Nanobody mutations against a Spartinivicinus alpha/beta fold hydrolase

A cysteine in a strand of the target, an alpha/beta fold hydrolase from Spartinivicinus, lies at the heart of this site, offering a nanobody both a side chain to pack against and a backbone to hydrogen-bond with. All structures and binding effects here are computed rather than measured, and may be mistaken.

Target sequence: MDGTGLIYNDFQQSLAHLNIHLTILHYPTNQVLTQPELLNQLDSALQQQNRPVWLIGESFGGHLAYQLAQQYPEKVNGLILVASFLTPPFFLLKLTPTLLIQASWLLLQKVGLLRKLAISVLLNKSCSDIIKAKLSNAIKQVDANVIASRFIQIKRLNIKSGQNNCHYLKPTSDLFVSNKAIHQLSQLFNKSICYPIKGTHFLLQTNPEKCAEVVYKIIREEYTCQEDGDVFTGE

Starting nanobody: EVQLVESGGGLVQAGGSLRLSCVASGIKLGNYQSAWYRQPPGNERDWVATINNKYIPYADSVKGRFTVSRDNAKNTLYLQMNSLEPEDTATYYCWDFEGDIWGQGTLVTVSS

Backbone model:
Amino acid sequence: MDGTGLIYNDFQQSLAHLNIHLTILHYPTNQVLTQPELLNQLDSALQQQNRPVWLIGESFGGHLAYQLAQQYPEKVNGLILVASFLTPPFFLLKLTPTLLIQASWLLLQKVGLLRKLAISVLLNKSCSDIIKAKLSNAIKQVDANVIASRFIQIKRLNIKSGQNNCHYLKPTSDLFVSNKAIHQLSQLFNKSICYPIKGTHFLLQTNPEKCAEVVYKIIREEYTCQEDGDVFTGE
Amino acid sequence: EVQLVESGGGLVQAGGSLRLSCVASGIKLGNYQSAWYRQPPGNERDWVATINNKYIPYADSVKGRFTVSRDNAKNTLYLQMNSLEPEDTATYYCWDFEGDIWGQGTLVTVSS
């Protein structure tokens, strides 16, 4: 826990300039929780809302956002997934032993040079040293057991059709999420648009302003469609 | 090799019309989602319209004036642009999800 918004501060400020309030939800970094236990902790935050909300799921958070939307369809207007996945993000990860992932994470936690190299690949040159330091600290704080548990949950996610709209913000330089995984995800929802955005897997940190613009357009367009109906032209 | 090639740009007077084409080779456009984007001079690329198997959403700024269509036999995506305004001046790009690629762009200039 690096402090509750510094990594997302630029994105949150960009949304605030567009009159969109972002509530950031955090998961425990040092406890292995089952998927029902994780959902139970998030449930009370969702139930405190008097109106339906949009859920934004980044990377691992996408499967929890999807599960909340499935559990509470009347409380969720739609999903926005950012460099996220509902199945293993590429085929070979599905075959990867959890122990290897756990060992790799421990190596990133212990070897500062390897961690600095990984961060330079995951972020671009324009990201501030403050964001790089916060990502480095977040890597050191998340237990390898928690990471392993998250990968097990992703490997086992059983995807069914959703009632909500689900839009996708796709980084142009994502090393982790395949186009096949995104296409399979989009087939589960009635209305799904993929928006390519310049950036890396950490898209909310590498291009927060464009992400906020696209989120604003998604939310406003869905509001307009509900009032005025859709315009549709087929082939 | 997978390629998208835009064409049909040019100079047009305000109120006029243009039809842009995007020809794909090495992939088939009809499998999922394709889109038109535009980049005004000195600005970032901006979304114009998307076509997928279920619906065709448009940006508010072009709604009612622009129409996207796709010819599967020719493997070509079209953008019909009517009632053009000087603000529509931009380089227009097509993008396809399956290939995850952009075309080279075609310049549209709308004079007042």

Numbering runs sequentially along each chain, not by an antibody scheme. Mutations are always in the binder, and each step starts from the best design so far.

Step 1 is Q33Y+N53I. Binder Q33, in CDR1, rests against that cysteine, target C194, and hydrogen-bonds to its backbone; N53, in CDR2, has no lasting contact. Bearing these substitutions, the binder is predicted to bind far less strongly, and both are dropped. The variant cannot be placed reliably. A rigid ring may be unable to reproduce glutamine's backbone bond, though N53I could contribute.

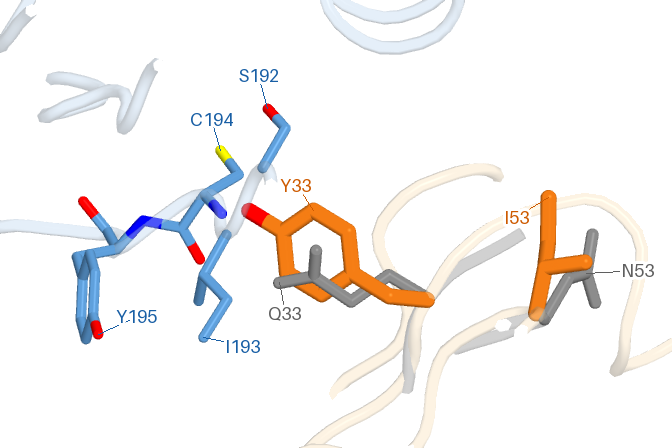
Q33Y+N53I overlaid on the earlier pose near target I193 and C194, with old side chains gray, new ones orange and target residues blue. Each close-up shows one of several predicted models, with close polar atoms joined by dashes; the text goes by what most predictions agree on, which may be fewer bonds.

Step 2 is Y55F+Y58W, in CDR2. Binder Y55 lies against target K191 and I193 and hydrogen-bonds to the S192 backbone; Y58 has no regular partner. The predicted binding outlook is likely neutral, so neither is kept. F55 loses the bond but adds packing with target S192 and C225, while W58 meets target T224 and Q226. Gains and losses may cancel.

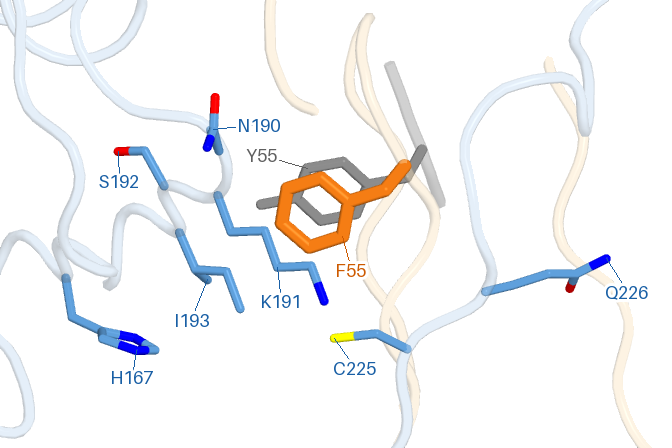
Y55F beside target K191, S192, I193 and C225.

Step 3 is K54D+P57K, also in CDR2. Binder K54 hydrogen-bonds to the backbone of target F189, and P57 sits on target I193. Basically, the pair leaves predicted binding about where it was, and is set aside. D54 only grazes target V231, while K57 retains I193 and forms a salt bridge with target E222, perhaps offsetting the lost bond.

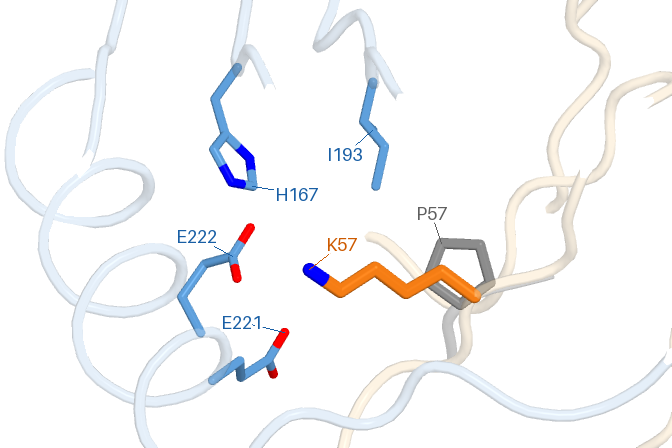
P57K beside target I193 and E222.

Step 4 is Y58P+F97I. Binder Y58 makes no stable contact, whereas F97, in CDR3, nestles against target N179, I182 and C194. With these mutations, predicted binding weakens, and they are discarded. No dependable pose emerges. Branched isoleucine may fit poorly between the target's helix and strand, or proline may distort CDR2.

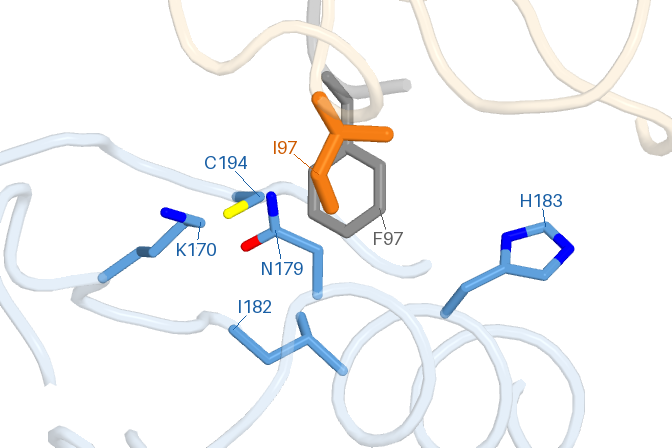
F97I beside target N179, I182 and C194.

Step 5 is Q33L+Y55W, replacing the binder residues that hydrogen-bond to the target backbone at C194 and S192. Due to this pair, the modelled interaction is severely undermined, and the starting design stays. The new contacts are uncertain. Leucine's side chain cannot hydrogen-bond and tryptophan is bulkier than tyrosine, so either might loosen the hold on the strand.

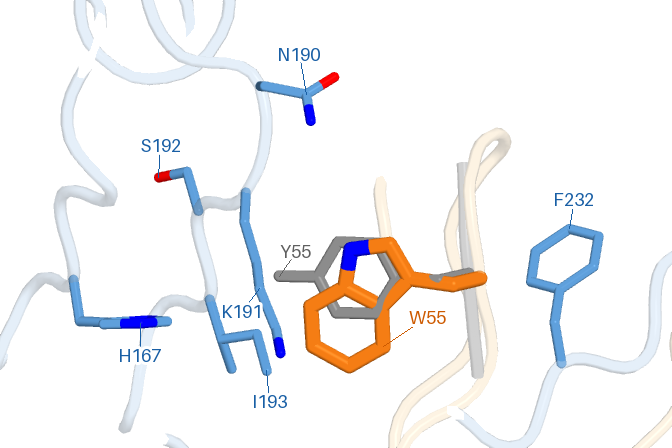
Y55W overlaid on the earlier pose near target K191, S192 and I193.

Step 6 is Q33Y+E98Y. Binder Q33 holds target C194, while E98, in CDR3, only brushes target N179 and H183. Bearing both tyrosines, the binder is expected to bind much less strongly, and neither is retained. Its position is unresolved. Q33Y has now fared badly with different partners, which casts suspicion on it.

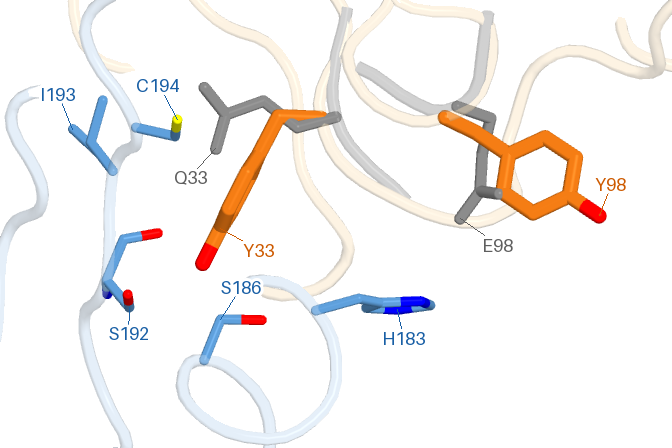
Q33Y+E98Y overlaid on the earlier pose near target H183 and C194.

Step 7 is Y55P+P57R. Both original residues touch target I193, and Y55 also engages target K191 and S192. The computed binding outlook is strongly negative, so the pair is dropped. There is no trustworthy pose to explain this. Proline removes the aromatic ring and constrains the backbone, plausibly reshaping CDR2, although arginine may also matter.

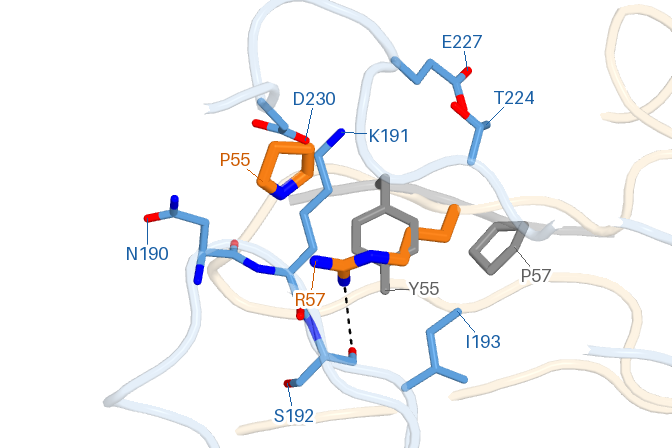
Y55P+P57R with target K191, S192 and I193.

Step 8 is Q33V+K54R. The original residues hydrogen-bond to the target backbone at C194 and F189, respectively. Basically, this pushes predicted binding sharply downward, and the starting design stands. The variant has no clear placement. Arginine preserves the charge, so the short, nonpolar valine seems the likelier cause.

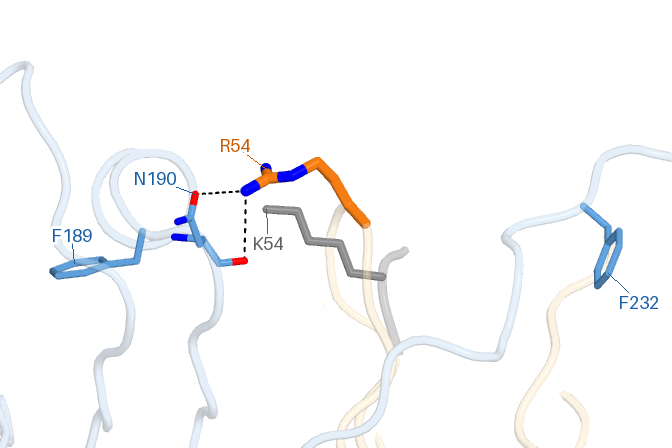
K54R with target F189, N190 and F232.

Step 9 is Q33S+Y55F, again changing the binder's partners for target C194 and S192. With these, modelled binding weakens greatly, and both are rejected. Contacts cannot be assigned with confidence. Since Y55F is tolerated alongside Y58W in step 2, serine is the more probable problem: it is polar, but perhaps too short to reach the strand.

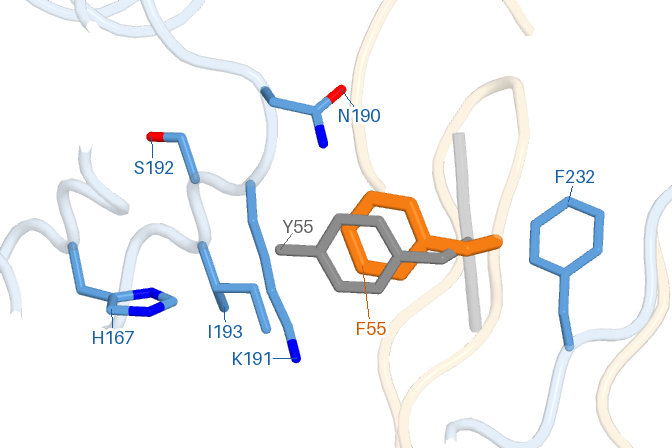
Y55F overlaid on the earlier pose near target K191, S192 and I193.

Step 10 is N31Q+Y32F, in CDR1. Binder N31 skims target H183; Y32 leans on H183 and S186 in the same target helix, hydrogen-bonding to S186. Under these mutations, the predicted interaction is essentially undisturbed, and they are not carried forward. Q31 remains marginal and F32 keeps the packing, suggesting that the hydroxyl is dispensable.

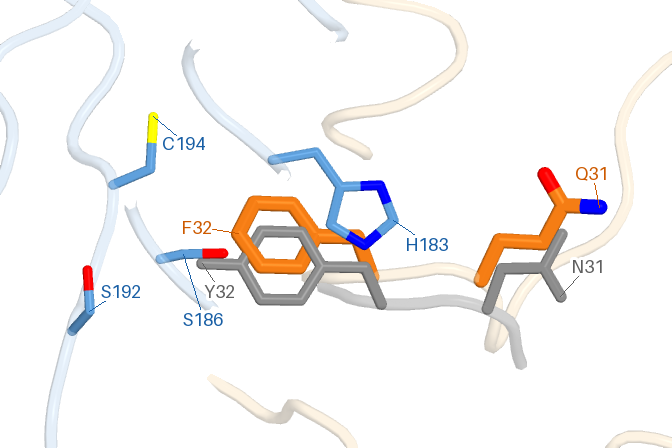
N31Q+Y32F beside target H183 and S186.

Step 11 is Y32D+F97L. Binder Y32 covers target H183 and S186, and F97 covers target N179, I182 and C194. Bearing these substitutions, the binder is predicted to bind more strongly, and becomes the best design so far. D32 still touches H183, L97 contacts target K170, I182 and C194, and binder Q33 gains a hydrogen bond to the target S192 backbone. Smaller side chains may let the binder settle against the strand, but neither mutation can be credited alone.

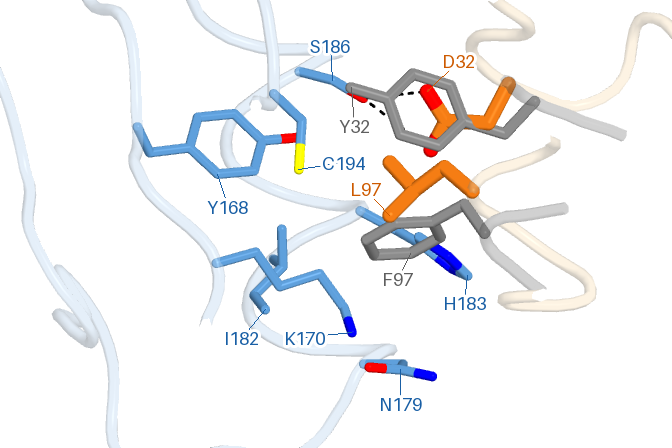
Y32D+F97L beside target K170, I182, H183 and C194.

Step 12 is L29I+P57A. Binder L29, in CDR1, has no consistent contact, and P57 rests on target I193. The predicted binding outlook is likely neutral, so the step 11 design remains. I29 likewise finds no partner, A57 still reaches I193, and binder K54 gains a bond to the target Q187 backbone. A methyl group appears sufficient at position 57.

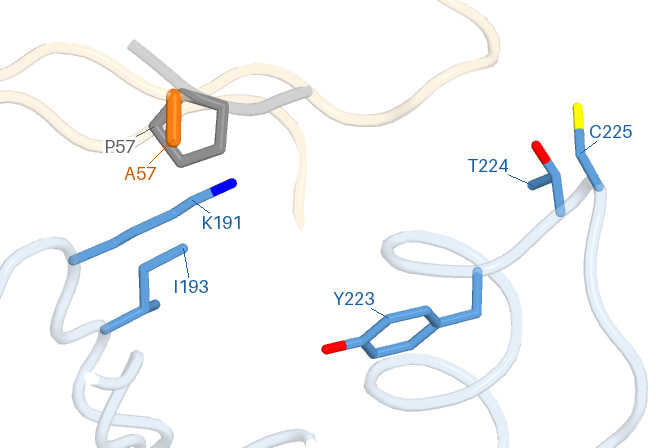
P57A beside target I193 and Y223.

Step 13 is P57A+A59K, in CDR2. Binder P57 touches target I193, while A59 has no settled contact. Basically, the pair pushes predicted binding far upward, giving a new best design so far. A57 keeps I193, and K59 lies against target Y223 despite the nearby positive charge of target K217. Binder framework residues D46 and W47 gain hydrogen bonds to Y223, while some packing on target I193 and C194 is lost. Step 12 points toward lysine, whose long chain suits an aromatic neighbour, though it may need alanine's added flexibility.

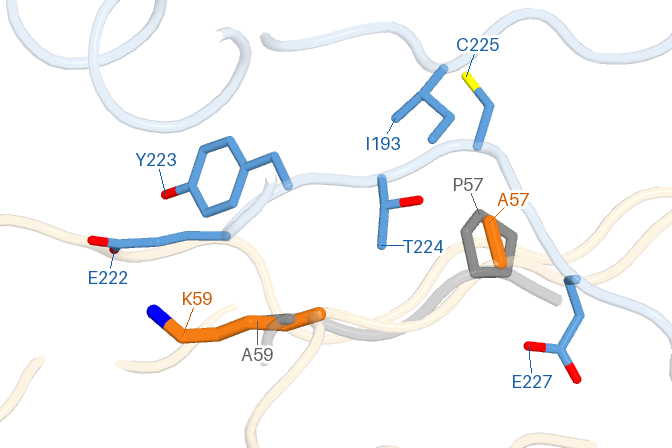
P57A+A59K beside target I193, E222 and Y223.

Step 14 is D32G+I56V. Binder D32 now both touches and hydrogen-bonds to target H183; I56, in CDR2, scarcely reaches target K191 and E227. With this pair, computed binding weakens, and the step 13 design stays. G32 nearly loses H183, and V56 makes a backbone bond with target Q226. Binder L97 regains packing, but D46 and W47 lose some of their hold on target Y223. The losses at H183 and Y223 probably outweigh the gains.

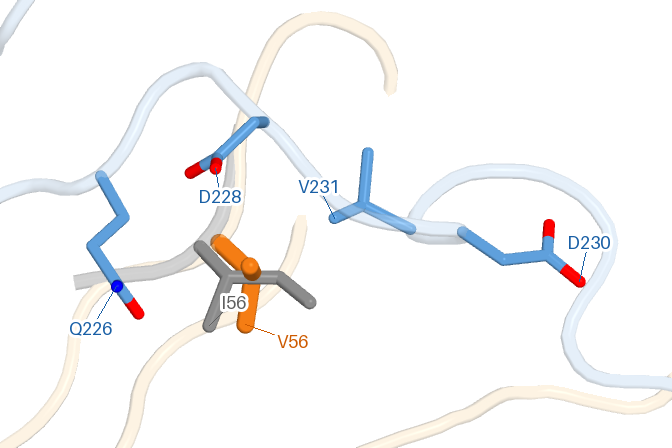
I56V beside target Q226, D228 and V231.

Step 15 is Y55L+A57I. Binder Y55 spans target N190, K191 and S192, bonding to the S192 backbone, and A57 touches target I193. Due to these mutations, the predicted interaction is heavily undermined, and they are discarded. L55 retains only K191, while I57 contacts target K191, I193 and C225. Binder Q33 loses its packing on target C194, and W47 loses contacts with target Y195 and Y223. Losing the ring or adding bulk at 57 may shift the whole binder.

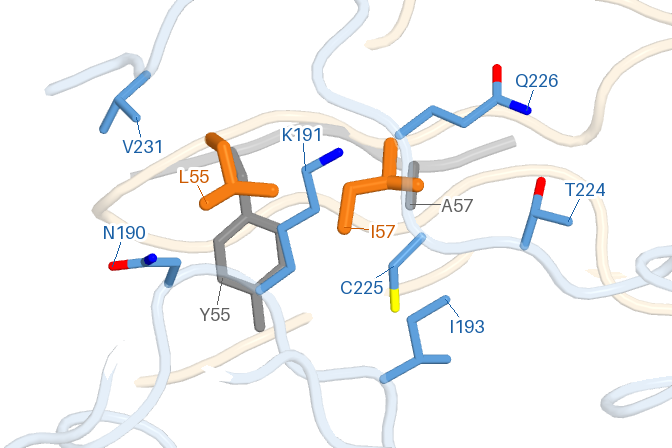
Y55L+A57I beside target K191, I193 and C225.

The best design overall comes from step 13 and carries Y32D+P57A+A59K+F97L. It is predicted to bind far better than the start, with moderate confidence in the modelled interface.

Final nanobody: EVQLVESGGGLVQAGGSLRLSCVASGIKLGNDQSAWYRQPPGNERDWVATINNKYIAYKDSVKGRFTVSRDNAKNTLYLQMNSLEPEDTATYYCWDLEGDIWGQGTLVTVSS

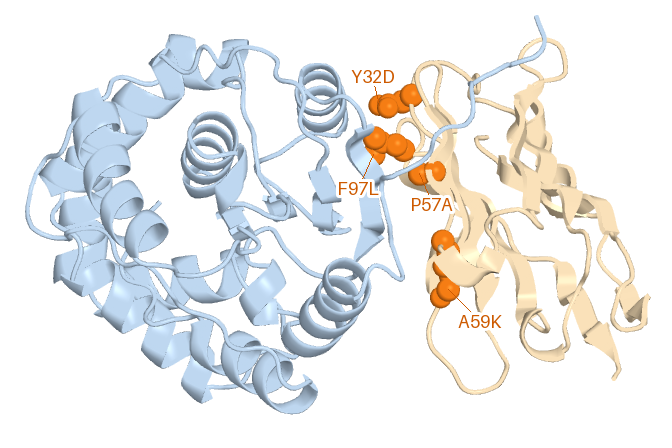
The final complex, with the target pale blue, the binder pale orange and the side chains changed from the start as orange spheres.

The predictions favor a binder that hydrogen-bonds to the target strand at S192 and C194, using glutamine at binder position 33 and tyrosine at 55, where phenylalanine may also serve. They favor aspartate at 32, facing target H183, together with leucine at 97, and a small alanine at 57 together with a long lysine at 59, reaching target Y223. Other contacts are present but untested by mutation: binder Y37, W95 and W102 surround target P196, and binder D46 and D100 form salt bridges with target K217 and K170.

The predictions argue most consistently against replacing binder Q33. They also disfavor variants with leucine, proline or tryptophan at 55, and the pairs D32G+I56V and Y58P+F97I. Because every mutation comes with a partner, each preference at a single position remains an inference.